# A minibinder for a Cytophagales thioredoxin-dependent peroxiredoxin

Target peroxiredoxin: MKKLITIFALFFLITSAKAQLPEKAEDISPLLIGEKIPSASISTIDGKMIASTELFNGQKTILIFYRGGWCPYCNTQLGQLQSIEGDLIKMGYQIVAVSPDTPEKLRESLEKNKLTYTLLADNSGSLAKAMGIAFKAPANYEKRLKAIQGEEAELHLPVPSVFIVGKEGDILFEYINPNYKVRISSNLLLTAAAAVGN

Starting binder, 80 residues: MAAVRVVRRGAREARIAFVPGGRPRLSPRKRRLLIEIVRELAKSPGGYVAFLLDDGSVVYPSSSNSEQVEREIERLARRR

Backbone model:
Amino acid sequence: MKKLITIFALFFLITSAKAQLPEKAEDISPLLIGEKIPSASISTIDGKMIASTELFNGQKTILIFYRGGWCPYCNTQLGQLQSIEGDLIKMGYQIVAVSPDTPEKLRESLEKNKLTYTLLADNSGSLAKAMGIAFKAPANYEKRLKAIQGEEAELHLPVPSVFIVGKEGDILFEYINPNYKVRISSNLLLTAAAAVGN
Amino acid sequence: MAAVRVVRRGAREARIAFVPGGRPRLSPRKRRLLIEIVRELAKSPGGYVAFLLDDGSVVYPSSSNSEQVEREIERLARRR
Repeated sequence: MKKLITIFALFFLITSAKAQLPEKAEDISPLLIGEKIPSASISTIDGKMIASTELFNGQKTILIFYRGGWCPYCNTQLGQLQSIEGDLIKMGYQIVAVSPDTPEKLRESLEKNKLTYTLLADNSGSLAKAMGIAFKAPANYEKRLKAIQGEEAELHLPVPSVFIVGKEGDILFEYINPNYKVRISSNLLLTAAAAVGN
Repeated sequence: MAAVRVVRRGAREARIAFVPGGRPRLSPRKRRLLIEIVRELAKSPGGYVAFLLDDGSVVYPSSSNSEQVEREIERLARRR
């Protein structure tokens, strides 16, 4: 009878996994403060696959999720983050911005916004999904996102989010806004980085 | 009052809670952070912030509790 219970539990888990992404940005379930950034396969700007956990080897991190270089609110945020990068580096942080864009699109964003911090491709959404901040892309984005994420991809968007991550990969601070037009201010981010860092 | 942890499904109400039997200890930097969060949420509601206090409790300020949070910060800042 133990094998029957195990098979039933496994079948239940498989069934639950099929209903993966929330339909609305407001329905996400982000990781908790104190949890570690999960291991997920992401890509460098040159197309090299790396594990996300490689980013946190003894380095404090400002980890930002944004929708992509096609989003004007994202480009504004990327530029504002560039203007405070020097202050964050002086505090001992690296800056990592993650989106579903391809490596090619990331290179375009670097050039357009004259960025010097790290952009990473989470094109499949593996990291955003594991962070609990991904949701199903609305139908009006379908044409745009198929061109970026692929014709056969499960089309997704991350809710714009900022995490401050400790040297061991633990989440120390979250700013998460389902309204994609609102982003953390530079002043709040600098204040948080100073307050929760070493 | 006890530390309160808001369930994290969607944009839920967050609360600042005090450790039972005492007042929370807030470093000057974390006190400043709380003030800036309150100011930001008052200007641009619709999100939430989460972080650890010095006593290990987790706070989730939101636009729905910004006035209460501001009053509590002021009270904590004025006490000796």

The site combines a target strand (L172–I176), the loop after it, a helix (N187–V196) and the stretch from K24 to E35. The binder pairs its strand 2 with that strand and lays helix 1 against the helix, with its N-terminal loop near target S29. All structures and binding effects here are computed, not measured.

Each design makes replacements in the baseline, the best binder so far.

## Strand 2, helix 1 and the N-terminal loop

As a result of V49→I, predicted affinity drops sharply. The valine rests against target F173 and Y175, whereas the isoleucine variant has no reliable pose. There may be no room for even one more carbon.

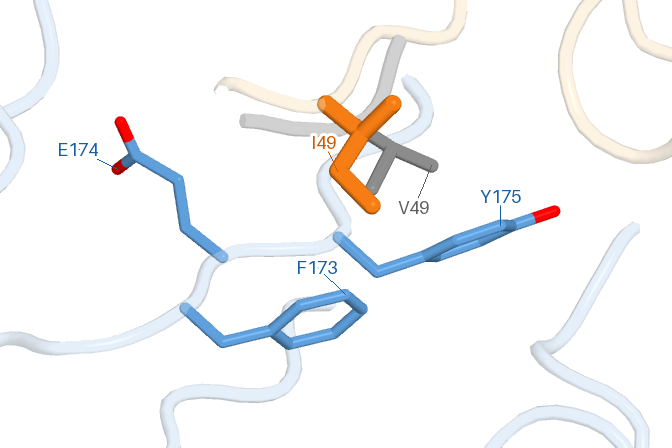
V49→I beside target F173, E174 and Y175, with the old side chain gray, the new one orange and target residues blue. Throughout, dashed lines are the polar contacts of just the one model drawn; the text goes by what most predictions agree on, which may be fewer bonds.

V6→R + V7→P + E36→R likely makes a looser binder than the baseline. Neither valine has a steady partner, while binder E36 hydrogen-bonds to target N187 and touches T191. Losing that bond could matter, but the variant's placement is uncertain and the three effects cannot be separated.

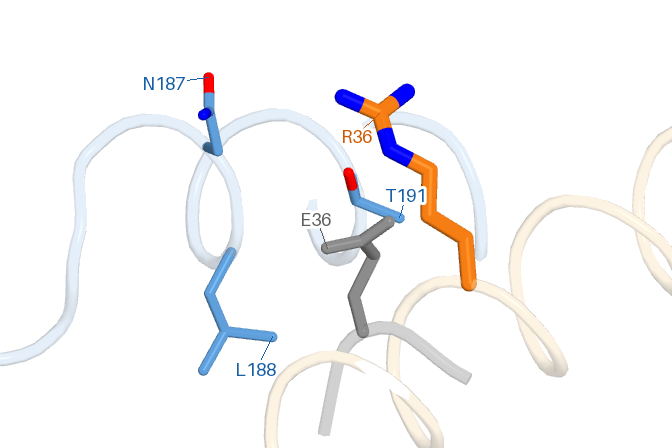
E36→R near target N187, L188 and T191.

My read on L33→Y + E40→T + G47→Q is a large predicted loss in affinity. In the baseline, binder L33 nestles among target F173, T191, A192 and A195, E40 hydrogen-bonds to target S185, and G47 grazes target I176 and N177. No convincing complex emerges; added bulk at 33 or 47, or shorter reach at 40, could be responsible.

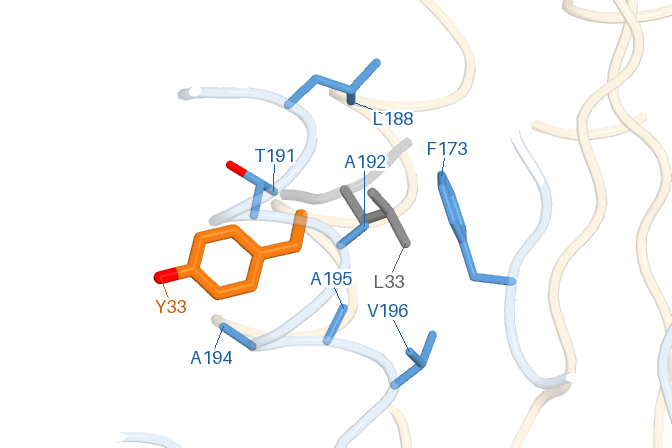
L33→Y among target F173, T191, A192 and A195.

With R8→Y, the binder is predicted to hold the target less tightly. The arginine has no steady contact and the variant has no dependable pose, so contacts do not explain the loss.

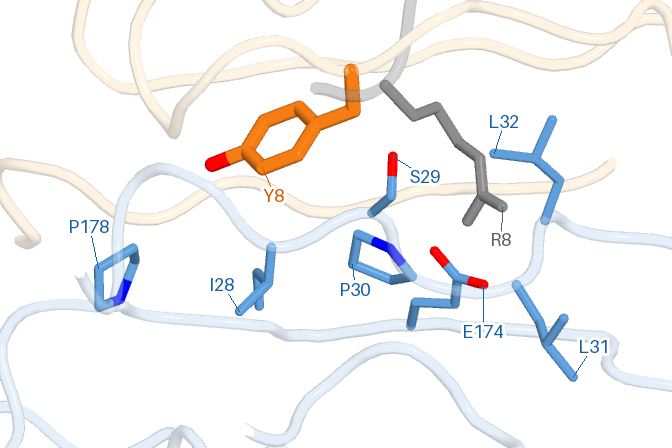
R8→Y near target I28–L32.

In the E40→K variant, the modelled interaction is much weaker. The glutamate hydrogen-bonds to target S185, including its backbone, and lies against L188. Lysine cannot accept hydrogen bonds and reverses the charge near target R183, which may be why the model cannot place this binder with confidence.

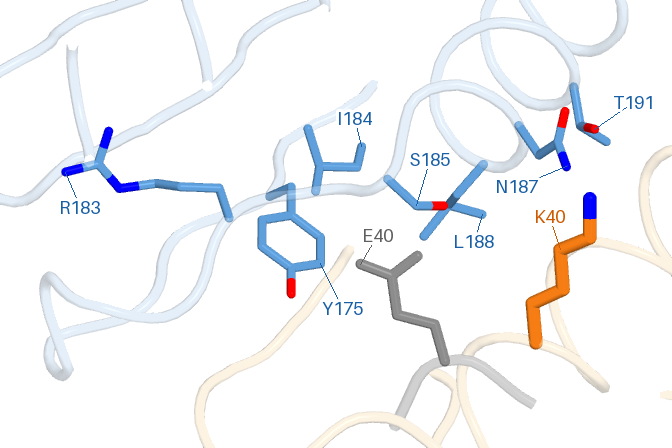
E40→K near target R183, S185, N187 and L188.

## The N-terminal loop and strand 3

The predicted affinity conferred by V6→R + G10→R + S62→N far exceeds the baseline's. Binder G10 only brushes target E26–I28, and none of the new residues makes a steady contact. Added positive charge may suit the acidic E26 and D27, but contacts do not account for the gain. All three replacements carry forward.

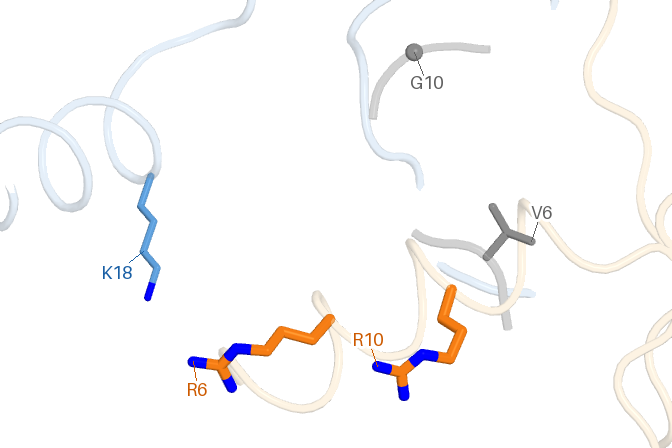
G10→R and V6→R with target K18, the old binder overlaid on the new pose.

As a result of R9→L + L34→A + P61→S, predicted affinity increases, and this becomes the baseline. None of the old residues has a steady partner, and the new leucine only grazes target L32. The binder shifts, however: its K30 bonds to the backbone of target A195 and its I37 reaches T191, while its L33 trades F173 for A194 and its R29 lets go. Better seating of helix 1 may explain the gain, though no single replacement can claim it.

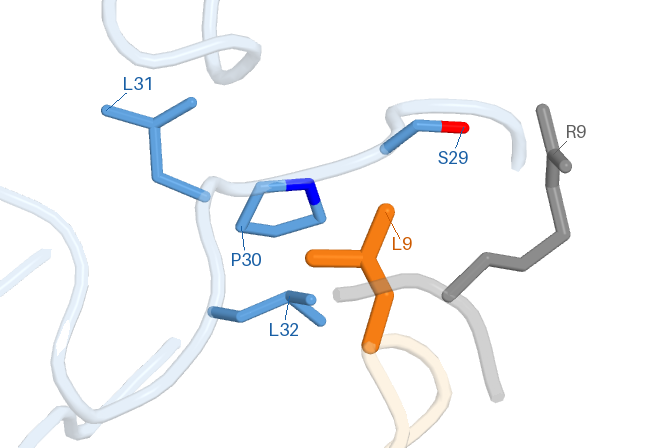
R9→L near target S29–L32, the old binder overlaid on the new pose.

## The turn into strand 2

G46→A + G47→E + V49→I likely makes a much looser binder, and no trustworthy pose results. Both glycines lie against the target loop around N177, to which the backbone of binder G47 hydrogen-bonds. V49→I is costly alone in the starting binder, so this design says little about the glycines.

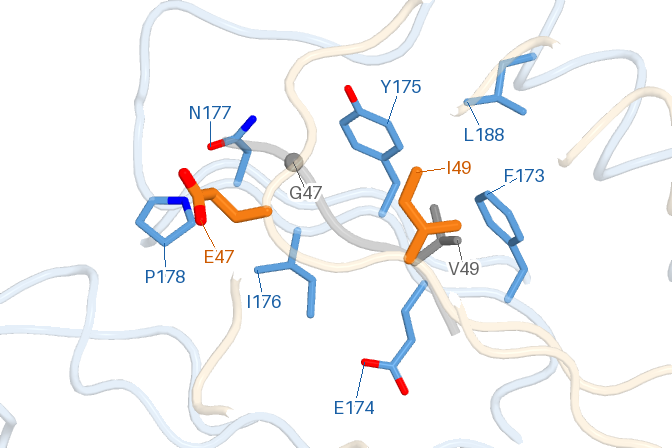
V49→I and G47→E along target F173–P178.

My read on G47→L is that predicted affinity falls steeply. Leucine meets target Y175 and N177, but the backbone bond to N177 disappears and the binder shifts. Although its N-terminal loop gains contacts, helix 1 loses some with target T191 and A194. Glycine probably allows a close approach or backbone shape that a side chain prevents.

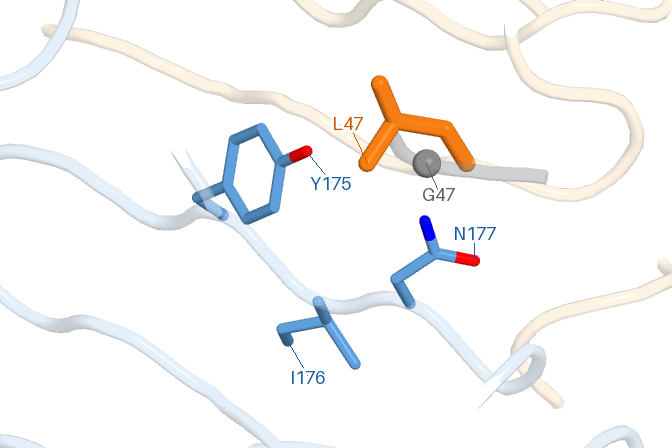
G47→L beside target Y175, I176 and N177.

## The N-terminal loop and its neighbours

With A11→E, the binder is predicted to grip more tightly, and the replacement is kept. Neither residue has a steady target contact. Nearby, binder R8 gains a salt bridge to target D27, and binder L9 pairs backbone to backbone with target I28. The glutamate seems to act indirectly, perhaps by favoring a loop shape that fits the target.

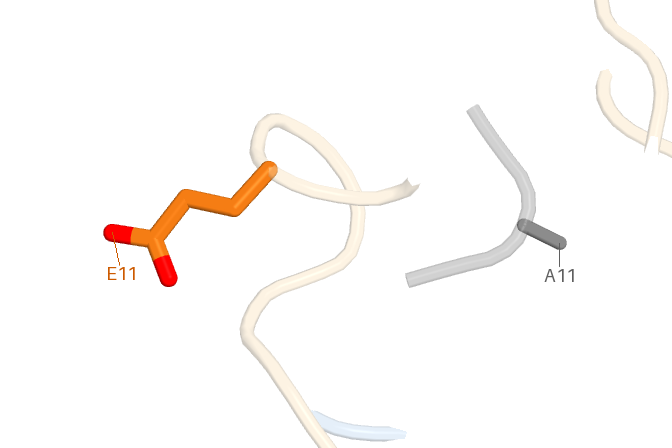
A11→E, with the old binder overlaid on the new pose and no target residue close enough to draw.

In the R10→E + K30→P + L41→Q variant, the computed interaction is greatly weakened. Binder position 10 loses its salt bridge to target D27 and its backbone pairing with E26, and now brings negative charge to both acids. Proline, a poor helix residue, gives up the lysine's bonds to the backbone of target A195 and G197. Glutamine still touches target Y175. Either of the first two changes could explain the loss.

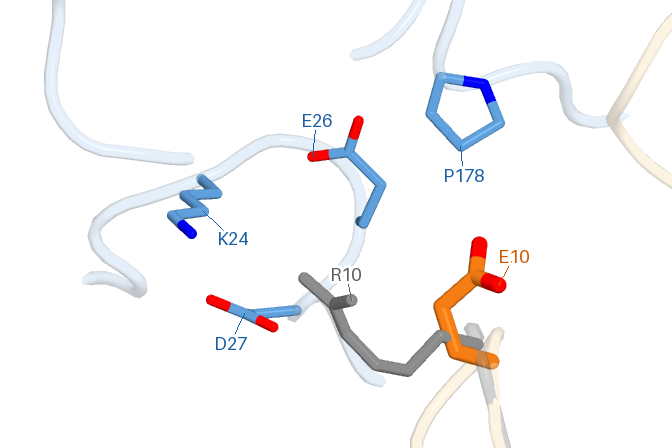
R10→E near target K24, E26 and D27.

The predicted affinity conferred by V7→P + E36→R + Q68→L roughly equals the baseline's, so nothing is kept. Proline skims target I28–P30 as valine does, and also L32. Arginine preserves the contact with target T191, and binder position 68 has no steady partner. E36 no longer bonds to target N187 in this baseline, which may make it easier to replace.

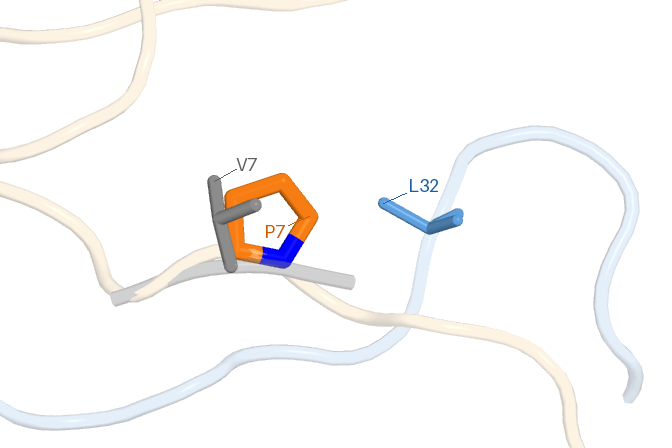
V7→P beside target L32.

As a result of V7→P alone, predicted affinity decreases greatly. The proline's light contacts match the previous design's, but binder K30 loses its bonds to target A195 and G197 and binder L33 leaves A194, while binder R29 and R32 engage that helix. Local contacts do not explain why the two designs differ; the cost of proline seems to depend on the accompanying replacements.

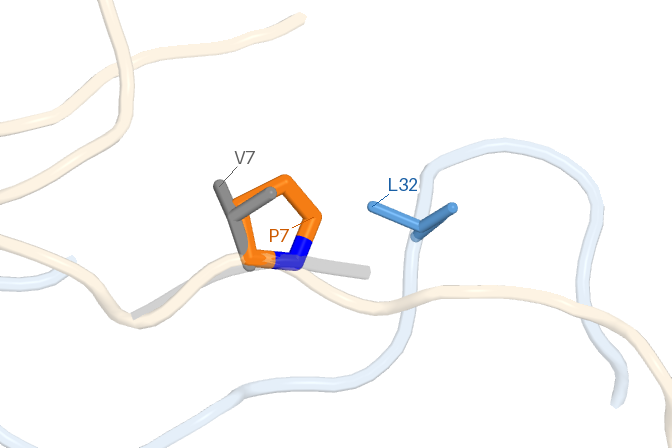
V7→P, as a single replacement, beside target L32.

R5→K + V7→S + Y48→F likely makes the binder neither tighter nor looser, and the baseline stays. Binder positions 5 and 7 remain marginal contacts. Phenylalanine keeps the backbone pairing with target I176 and the ring contact with P178, suggesting the hydroxyl is dispensable. Binder R8 loses its salt bridge to target D27 at no evident net cost.

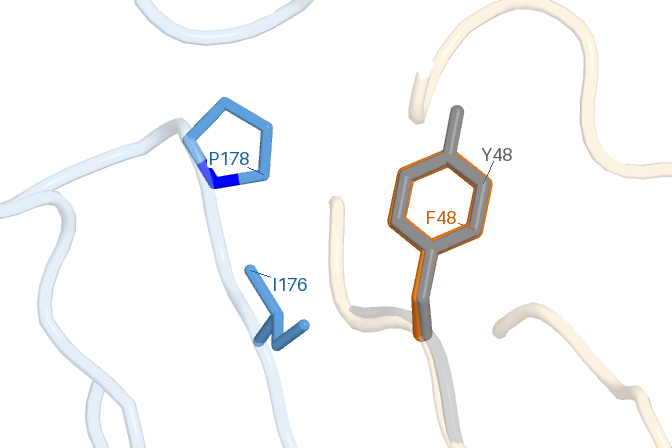
Y48→F beside target I176 and P178.

## The target strand and the acidic rim

My read on S44→F + A50→K + F51→I is a large drop in predicted affinity, with no credible pose. In the baseline, binder S44 hydrogen-bonds to target Y175, A50 pairs with target E174 and touches I33, and F51 rests on target F173. Removing a hydroxyl, crowding a small position and losing an aromatic ring are all plausible causes.

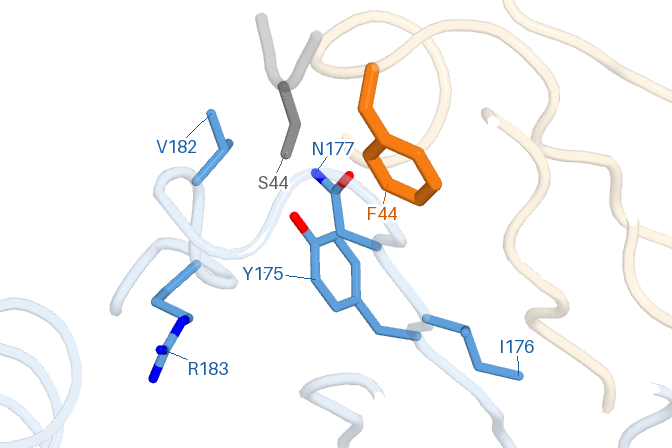
S44→F near target Y175, N177 and V182, the variant overlaid on the earlier design's pose.

With R8→Y, the binder is expected to hold on about as tightly, leaving the baseline unchanged. Tyrosine lies against target D27 without the salt bridge, and binder R10 loses its backbone pairing with target E26. The same replacement hurts the starting binder, so tolerance here seems to depend on the surrounding sequence.

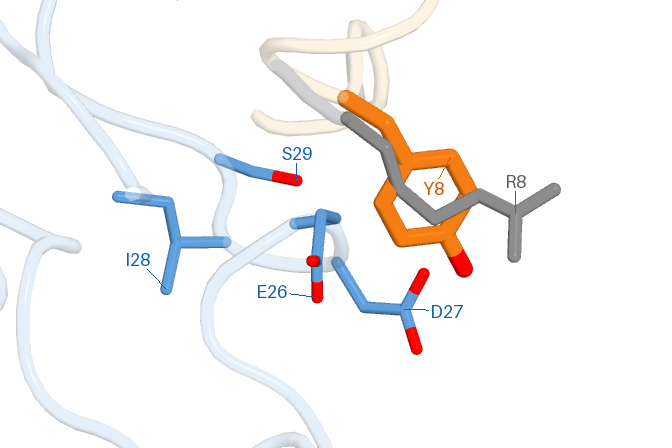
R8→Y beside target E26–S29.

In the G47→Y variant, the predicted interaction is far weaker. The ring presses on target Y175 and N177, which glycine only grazes. Meanwhile binder L41 loses target Y175, binder E40 loses N187, and binder K30 loses its bond to G197. As with leucine, bulk here seems to disturb the seating of helix 1.

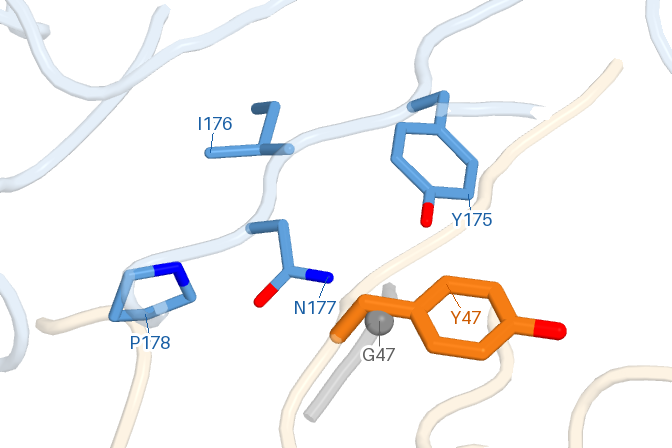
G47→Y beside target Y175–P178.

The predicted affinity conferred by R8→N + R12→Y + L33→G trails the baseline's. Hydrogen bonds replace the salt bridges from binder R8 to target D27 and from binder R12 to target E174, and R12's bond to the backbone of target L31 disappears. Glycine barely reaches the surface that leucine covers at target T191, A194 and A195. Lost packing and lost charge pairing may both contribute.

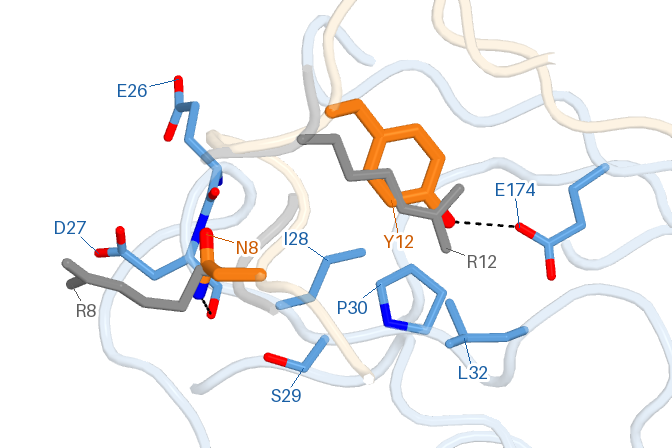
R12→Y and R8→N near target D27, L32 and E174.

## The assembled interface

The best design carries V6→R + R9→L + G10→R + A11→E + L34→A + P61→S + S62→N. It has a confidently modelled interface and is predicted to bind far better than the start.

Its sequence: MAAVRRVRLREREARIAFVPGGRPRLSPRKRRLAIEIVRELAKSPGGYVAFLLDDGSVVYSNSSNSEQVEREIERLARRR

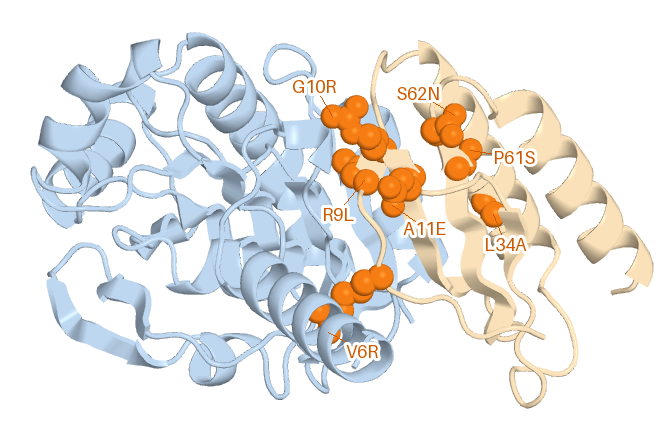
The final complex, with the target pale blue, the binder pale orange and side chains that differ from the start as orange spheres.

## What this target wants

The predictions favor backbone pairing along target L172–I176 through binder positions 48, 50 and 52. The side chains there are an aromatic at 48 against target P178, valine at 49 against F173 and Y175, a small residue at 50 and phenylalanine at 51. In the preceding loop, they favor serine at 44 to bond with target Y175, and glycine at 47.

On helix 1, they favor aliphatic residues at 33 and 37 against target T191–A195, lysine at 30 to reach the backbone of A195 and G197, and glutamate at 40 beside N187 and L188.

In the binder's N-terminal loop, they favor arginines at 6, 10 and 12 facing target E35, D27 and E174, leucine at 9 against I28 and P30, and glutamate at 11 in an apparently supporting role. Position 8 is more forgiving in the final loop.

The clearest things to avoid are isoleucine at 49, a bulky residue at 47, lysine at 40 and proline at 7 on its own. The preferences at 6, 9, 10, 12, 30, 33, 44, 48, 50 and 51 come from combined replacements, and that at 37 from contacts alone, so they are less certain.